# A minibinder at a strand edge of tRNA pseudouridine synthase A

The starting design was a 66-residue minibinder that laid its first strand alongside a strand of bacterial tRNA pseudouridine synthase A. All structures and binding outcomes described here came from computation, not experiment.

Target sequence: MKNFLAKISYDGTDFCGWQIQKEGRTVQQALEIALTKIAKVDIKTISAGRTDAGVHASGQYANFQFPIQMTAKQILLASRRHLPYDVQVTKIIEVTGEFNARYDAASRSYRYILSKFRTPFNRNYKSFIPKTDIKREIVEECLKYFIGKHDFTSFAKLNPDLKNYYCNILEFEFIETDEDYIFEIKSNRFLHNMVRRIVGTIINISSTNSNPNIITELLEAKTTKNSLIATAPPNGLYLIDVEYPAIKLQLQI

Starting binder: MERRVKNSLITAGEARRIVPLGNKYGIKNDDDVILRIDTVEIDGVVRVLRIIVYTMDLNKVFEEDY

Modelled complex:
């Protein structure tokens, strides 16, 4: 039985998130249905990250065991006939049987797009938050307080099954263009709602003209009970990349 | 038209591809340190704002603002 790693792109608008649930349309279900039709047996997948309802991806990854003799290219081409219009597998490679897309990832990167202008055409693909007041200097200073290893309990949905809430933020960027404010963030790990809560909180700090050094207190408090902490809308958020060490992929030299 | 502020934690080897580190910070082996580098990019032109050097266990050993 071979193990394959797929790179997946999706428009999250009409999904209840990545993860299969008792009810609702999910990206994982769409992918598993397509793979099951190709294999003629049930196929299960493991993803690098679980994206919330309405969150998009251009670079999600998932691995699956496949019992039928097919090449990665054959599976890729066949998947295009069985996936809905809002999901695409863009690349498949064969990986070792032990490879796990969640545990073997070194990092994940997200982009959050906050539009300066609401239009009918961007409503599902960029966030627009009325009454925000983005003060560039405040936002740029906020980045400094998140970089590095911290306990992110204050910026996560409670999960009693987690052993710890430590994440190591490796990169954090703020980009201003004529049309958008864009956040890009890379970490070894992200918790549930974490990017949306970080972005939502930065927006609130800017809008209230608060001192960015409050972020240290927010992190240390280990609680979401603060008026500055808010969860930004999902439609601006994209999972854009997952990095795997070359040795985990067993790339030939 | 485009402004990008970036904060990064990277190895000295990775940093040398972005900024001219030279021998200024007393780095004996690139694999022994992690650097925090803060930059700004305006219309493709990158400027370093801040460099912090840490040991691999994240103890700060040097810092310089620009």
């Amino acid at each position: 039985m071979k193990n394959f790693l797929a790179k997946i792109s999706y428009d999250g608008t009409d999904f209840c998130g990545w993860q299969i649930q008792k009810e609702g349309r999910t990206v994982q279900q769409a992918l598993e249905i397509a793979l099951t039709k190709i294999a003629k047996v049930d196929i299960k997948t493991i993803s690098a990250g679980r994206t919330d309802a309405g969150v998009h991806a251009s670079g999600q990854y998932a691995n699956f065991q496949f019992p039928i003799q097919m090449t990665a290219k054959q599976i890729l081409l066949a998947s295009r006939r069985h996936l809905p219009y809002d999901v695409q597998v863009t690349k498949i490679i064969e990986v070792t049987g032990e490879f796990n897309a969640r545990y073997d990832a070194a990092s994940r990167s997200y982009r959050y797009i906050l539009s300066k202008f609401r239009t009918p055409f961007n409503r599902n693909y960029k966030s627009f938050i009325p009454k925000t007041d983005i003060k560039r200097e405040i936002v740029e200073e906020c980045l400094k307080y998140f970089i590095g290893k911290h306990d992110f309990t204050s910026f996560a949905k409670l999960n009693p099954d987690l052993k710890n809430y430590y994440c190591n933020i490796l990169e954090f960027e703020f980009i201003e263009t004529d049309e958008d404010y864009i956040f890009e963030i890379k970490s070894n790990r992200f918790l549930h709602n974490m990017v949306r809560r970080i972005v939502g909180t930065i927006i609130n700090i800017s809008s209230t003209n608060s001192n960015p050094n409050i972020i240290t207190e927010l992190l240390e408090a280990k609680t979401t009970k603060n008026s500055l902490i808010a969860t930004a809308p999902p439609n601006g958020l994209y999972l854009i990349d997952v990095e795997y060490p070359a040795i985990k992929l067993q790339l030939q030299i | 038209m485009e402004r990008r502020v970036k904060n990064s934690l990277i190895t000295a080897g990775e940093a040398r591809r972005i900024v001219p580190l030279g021998n200024k910070y007393g780095i004996k082996n690139d694999d022994d340190v992690i650097l925090r580098i803060d930059t700004v990019e305006i219309d493709g032109v990158v400027r370093v704002l801040r460099i912090i050097v840490y040991t691999m266990d994240l103890n700060k050993v040097f810092e310089e603002d620009y």

Below, residues numbered above 100 belong to the target and the rest to the binder. Arg3, Val5, Asn7 and Leu9 made backbone hydrogen bonds with Glu176, Phe174, Phe172 and Leu170, respectively. On one face of the paired strands, Arg4 and Lys6 formed salt bridges with target glutamates. On the other, binder side chains met the helical region around Arg136, Glu140 and Lys144, and the loop residue Ile147.

Each mutant was compared with its template, the best design up to that point.

## The ends of the paired strand

The first mutant, R3M + S8Q + L9E, replaced Arg3, which bridged to Glu140, Ser8, which only grazed the target, and Leu9, which paired with Leu170. Predicted binding was much weaker. No reliable pose emerged, perhaps because a positive charge was removed and a negative one added beside an acidic surface.

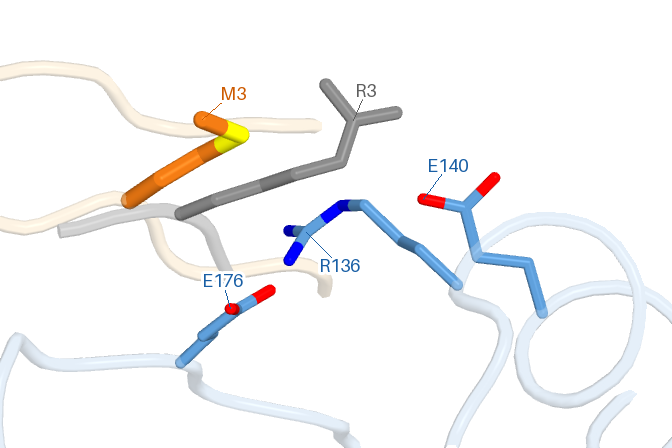
R3M beside Arg136, Glu140 and Glu176, with the old side chain gray, the new one orange and target residues blue. Here and below, any dashes link polar atoms that lie close in one sampled model; some don't hold up in repeat predictions, and the text doesn't count them.

In E2K + R3N + N7W, the original residues had touched Ile175 and Thr177 (Glu2), Arg136 and Glu140 (Arg3), and Ile147 (Asn7). Predicted affinity fell sharply, and the binder's placement became uncertain. Tryptophan may have been too large for the space between the target's strand and loop.

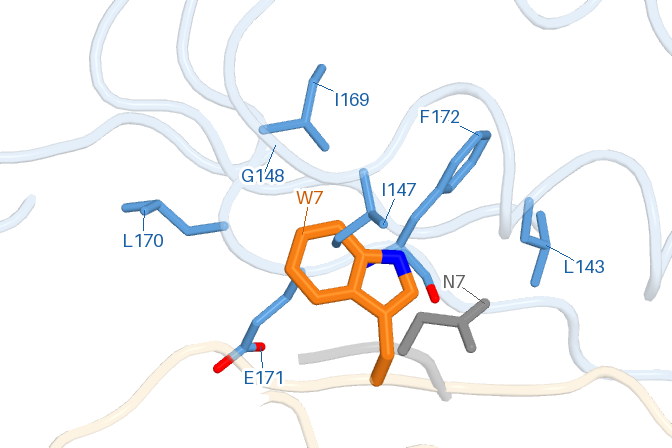
N7W overlaid on the template pose, near Leu143, Ile147 and Phe172.

R3V + L9I + D38L changed the strand partners of Glu176 and Leu170, along with second-strand Asp38, which brushed Lys144. This mutant was predicted to bind much more tightly and became the template. Val3 lost the Glu140 salt bridge but kept its backbone bond, while Ile9 packed against Ile147 and Leu170. Asn7 gained a hydrogen bond to the Phe172 backbone, Val5 reached the side of Phe174, and Ile34 met Ile147. Added nonpolar packing and the removal of an acid probably helped, although the substitutions were not separated.

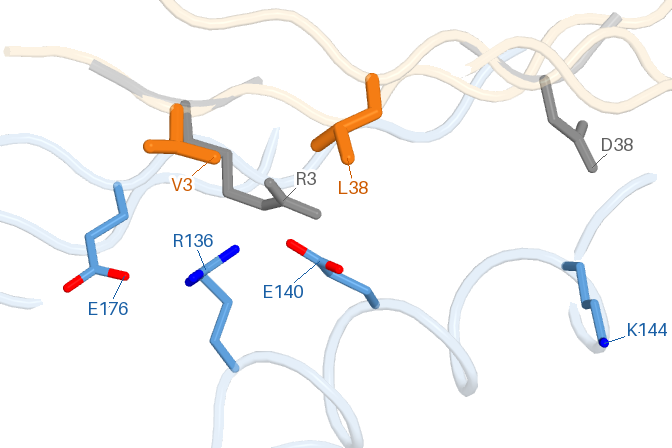
R3V and D38L with Arg136, Glu140, Lys144 and Glu176.

## The acidic strand and the neighboring helix

K6D + I34L + L58F altered the lysine bridging Glu171 and Glu173, the isoleucine on Ile147, and a loop leucine resting on Lys144 and Tyr145. Predicted affinity decreased greatly, with no dependable pose. Aspartate at position 6 would plausibly repel the glutamates that lysine had attracted.

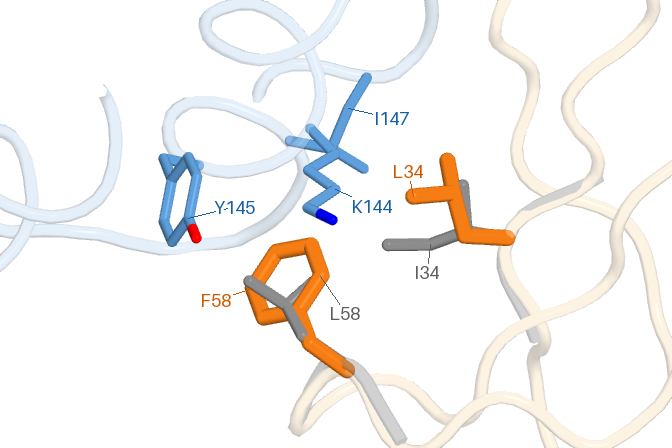
L58F and I34L overlaid on the template pose, near Lys144, Tyr145 and Ile147.

Before M1E + R4F + V5I, Met1 had skimmed the target, Arg4 had bridged to Glu173, and Val5 had lain against Glu140 and Phe174. The mutant was predicted to bind much worse and could not be placed reliably. Phenylalanine could not replace the salt bridge, which was one possible cause.

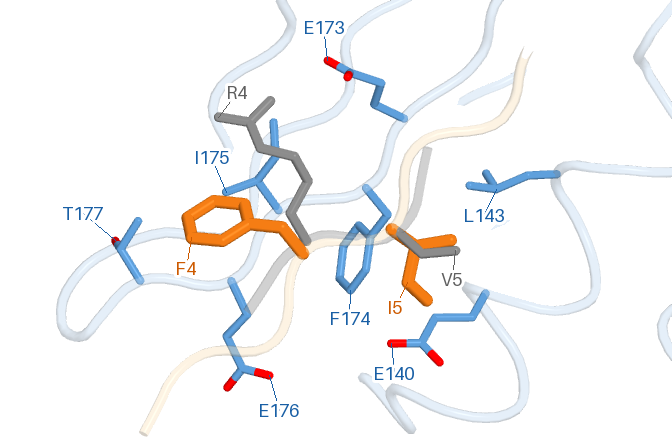
V5I and R4F overlaid on the template pose, near Glu140, Glu173 and Phe174.

R4Y + K6T + Y54W exchanged both basic partners of Glu173 and a third-strand tyrosine lying on Lys144. Predicted binding was far weaker, leaving the new contacts unresolved. The loss of both positive charges facing the acidic strand seemed a likely contributor.

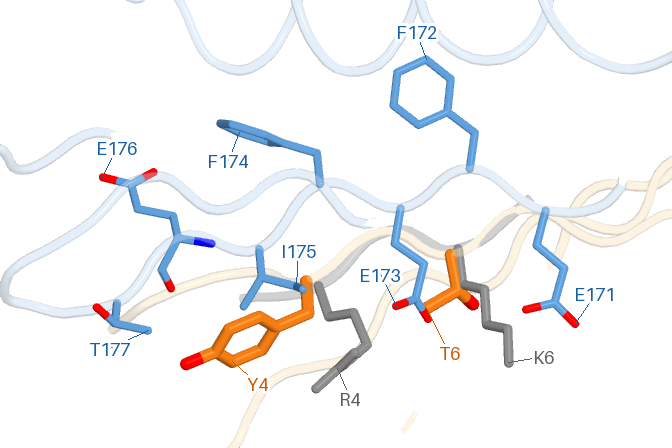
K6T and R4Y overlaid on the template pose, near Glu171, Glu173 and Ile175.

With E2P + I34G + L38M, the affected contacts were Glu2 on Ile175, Ile34 on Ile147, and Leu38's slight touch on Glu140. Predicted affinity fell. Pro2 only grazed Ile175, Gly34 made no lasting contact, and Asn7 lost its extra hydrogen bond, while Met38 stayed peripheral. Proline and glycine both suit strands poorly and may have loosened the sheet.

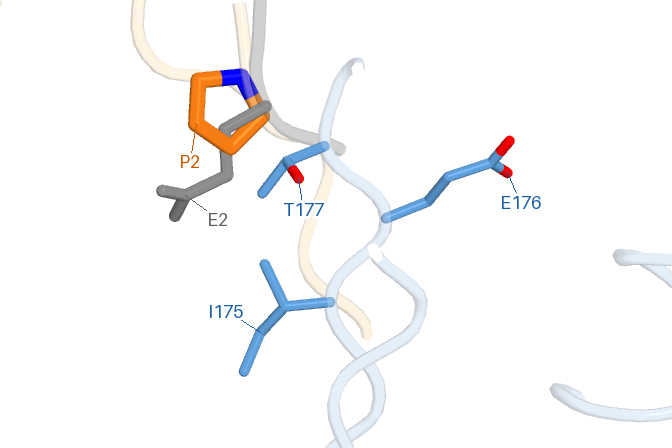
E2P beside Ile175, Glu176 and Thr177.

## The middle of the paired strand and its flanks

M1N + K6E + N7M replaced the peripheral Met1, the lysine paired with Glu171 and Glu173, and the asparagine bonded to Phe172. The result was a large decrease in predicted affinity and no trustworthy pose. Glu6 presumably faced like charges, and methionine lacked asparagine's hydrogen-bonding amide.

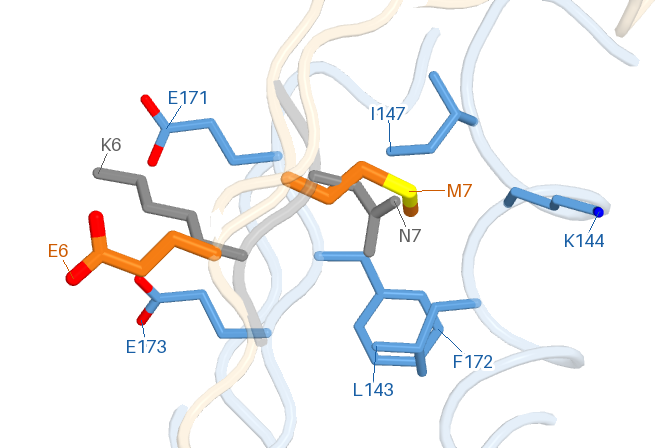
N7M and K6E overlaid on the template pose, near Ile147, Glu171, Phe172 and Glu173.

V3T + R4P + V5S changed consecutive residues that touched Arg136, Glu173 and Phe174, respectively. This mutant was predicted to bind far more weakly, and its position was unsettled. Proline may have distorted the strand as well as removing a salt bridge, while serine offered little nonpolar surface.

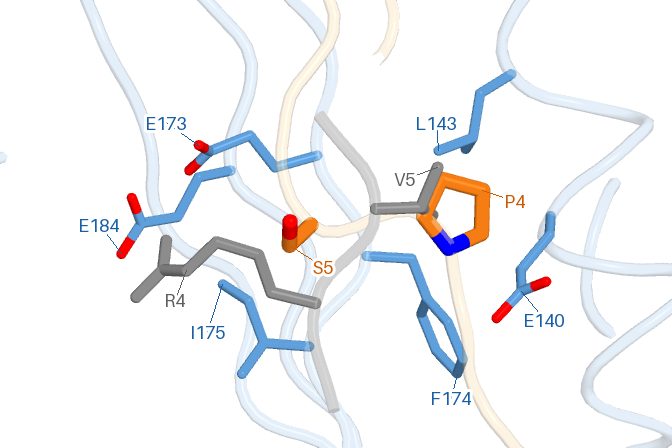
V5S and R4P overlaid on the template pose, near Glu140, Glu173 and Phe174.

In V5M + I34V + L38M, Val5 had contacted Glu140 and Phe174, Ile34 had rested on Ile147, and Leu38 had brushed Glu140. Predicted affinity was essentially unchanged, so the template stayed. Met5 kept the backbone bond and reached Leu143, and Val34 still met Ile147. These nonpolar replacements apparently preserved enough of the packing.

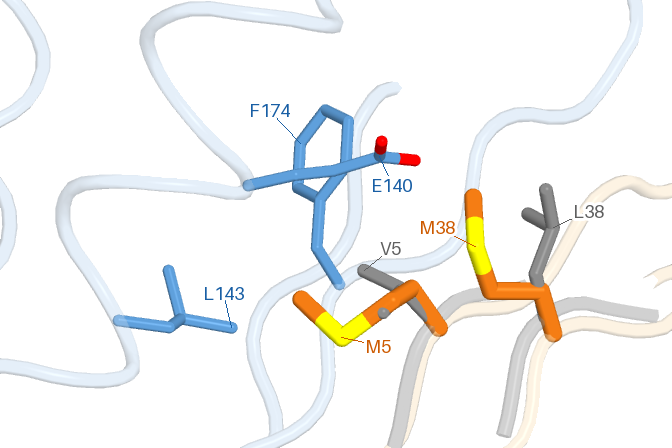
V5M and L38M with Glu140, Leu143 and Phe174.

M1K + K6E + L58E involved the loosely placed Met1, the salt bridges of Lys6, and Leu58's contact with Lys144 and Tyr145. Predicted affinity fell steeply, and no clear pose was found. Charge reversal opposite Glu171 and Glu173 was again a plausible cause, though not an isolated one.

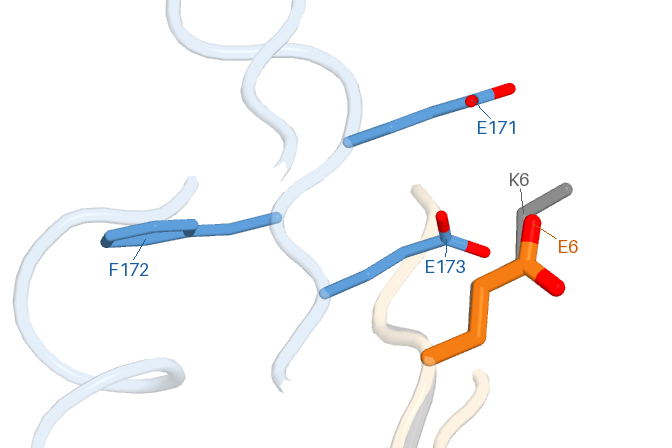
K6E overlaid on the template pose, near Glu171, Phe172 and Glu173.

M1F + E2R + V5L replaced Met1 at the rim, Glu2 on Ile175, and Val5 opposite Phe174. Predicted binding was much weaker. Phe1 met Arg136 and Arg2 stayed on Ile175, but Leu5 lost the Phe174 backbone bond and lay against Ile147, Glu171 and Phe172. Asn7 also left Ile147, suggesting that the strand had slipped out of register.

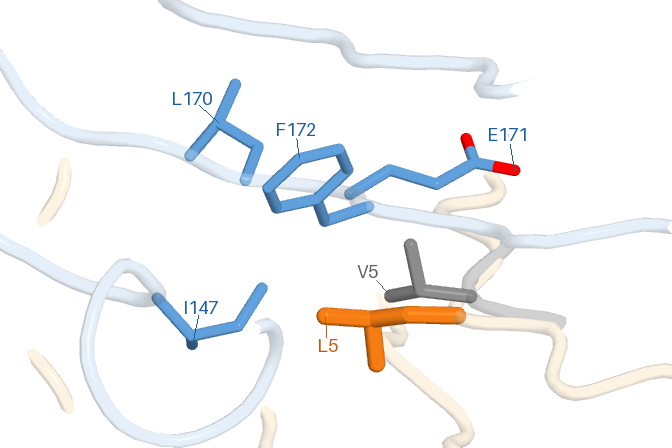
V5L near Ile147, Glu171 and Phe172, with the template overlaid on the new pose.

The residues changed in E2W + V3Y + R4E had touched Ile175, Arg136 and Glu173, respectively. The mutant was predicted to bind much worse, without a credible pose. Glu4 probably turned attraction to Glu173 into repulsion, and the effect of the aromatic rings remained unknown.

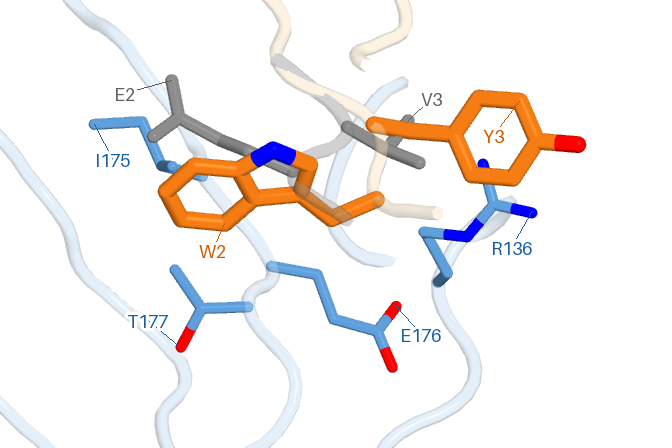
E2W and V3Y overlaid on the template pose, near Arg136, Ile175 and Glu176.

## The patch around Ile147 and Leu170

K6E + I9V + L58A reversed the charge facing Glu171 and Glu173, shortened Ile9 on Ile147 and Leu170, and trimmed Leu58 on Lys144 and Tyr145. Predicted affinity decreased sharply, and the contacts could not be assigned. Reduced packing may have compounded charge repulsion.

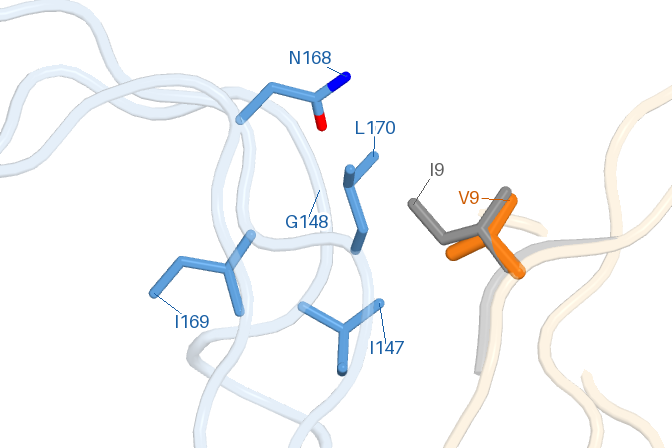
I9V overlaid on the template pose, near Ile147, Gly148 and Leu170.

V3R + I9L + D32L restored the starting residues beside Arg136 and Leu170 and replaced Asp32, which had no persistent target contact. Predicted affinity rose, and this mutant became the template. Arg3 regained its Glu140 salt bridge despite the nearby positive Arg136, and Leu9 touched Gly148 as well as Ile147 and Leu170. Either could have helped. Leu32 remained off the interface, so contacts did not explain any contribution it made.

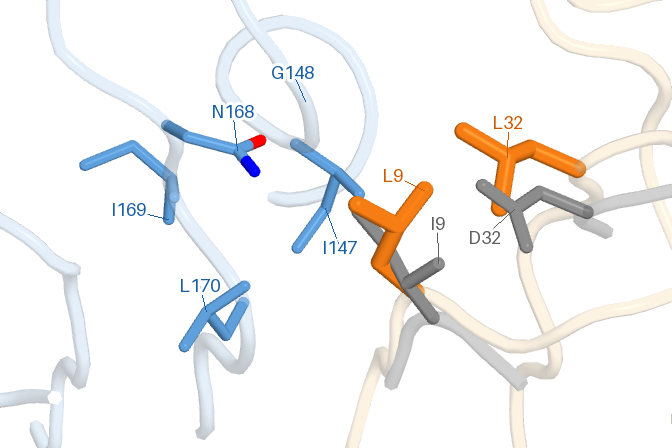
I9L and D32L with Ile147, Gly148 and Leu170.

R3W + K6S + L9S replaced the salt-bridge partners of Glu140 and Glu171 and the leucine on the Ile147 patch. Predicted binding was weaker. Trp3 lay against Arg136 and hydrogen-bonded to Glu140, Ser6 touched only Glu173, and Ser9 kept Leu170 but lost Ile147 and Gly148. Backbone pairing survived, so the cost probably lay in lost salt bridges and packing.

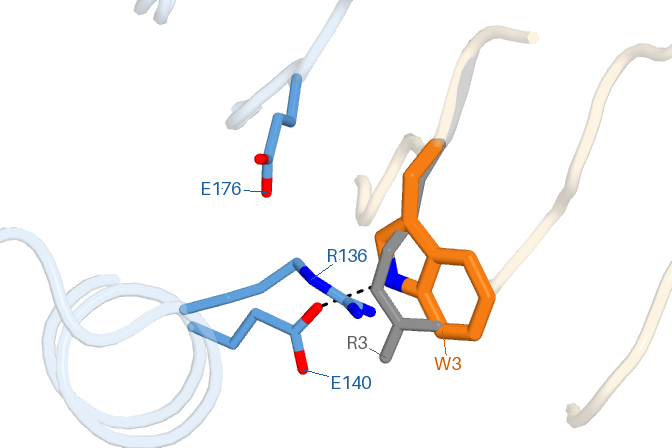
R3W beside Arg136, Glu140 and Glu176.

V5L + L9W + I34Y enlarged Val5, which lay on Glu140, and both Leu9 and Ile34, which shared Ile147. The mutant was predicted to bind far more weakly and had no well-defined pose. Two aromatic rings may have crowded the same small patch.

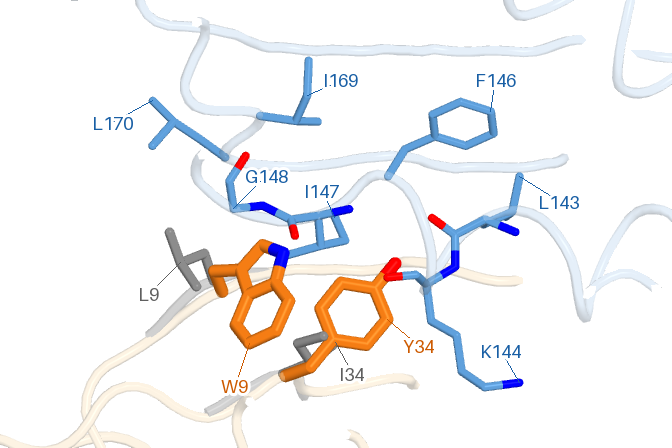
L9W and I34Y overlaid on the template pose, near Lys144, Ile147 and Leu170.

## The interface as a whole

The best design came from R3V + L9I + D38L followed by V3R + I9L + D32L.

Final binder: MERRVKNSLITAGEARRIVPLGNKYGIKNDDLVILRILTVEIDGVVRVLRIIVYTMDLNKVFEEDY

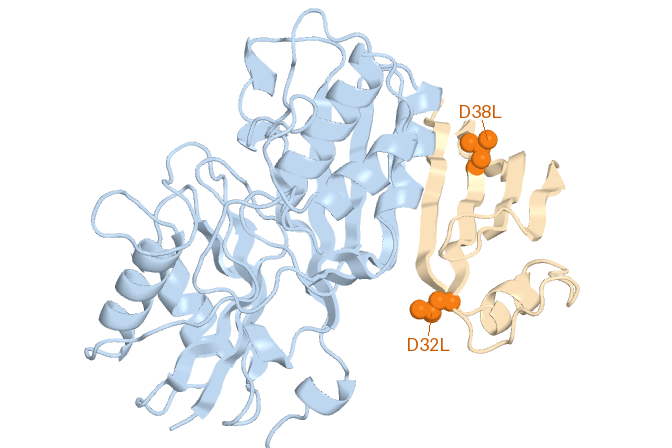
The final complex, with the target pale blue, the binder pale orange and side chains differing from the start as orange spheres.

Because positions 3 and 9 reverted, the net change was only D32L + D38L, yet predicted binding was much stronger than at the start. Neither leucine was a substantial contact. They may have acted indirectly, by steadying the second strand or by reducing negative charge near an acidic site.

The predictions favored a first strand paired with the target through the backbone at positions 3, 5, 7 and 9. They favored positive side chains at 4 and 6, facing Glu173 and Glu171, and asparagine at 7 for bonding to Phe172. Medium-sized aliphatic residues suited positions 9 and 34 around Ile147, while Tyr54 and Leu58 covered Lys144. Position 3 accepted arginine or valine, and position 5 valine or methionine. Since substitutions always came in groups, the features to avoid were inferred: acids at 4 or 6, proline or glycine in the strands, leucine at 5, and bulky aromatics around Ile147.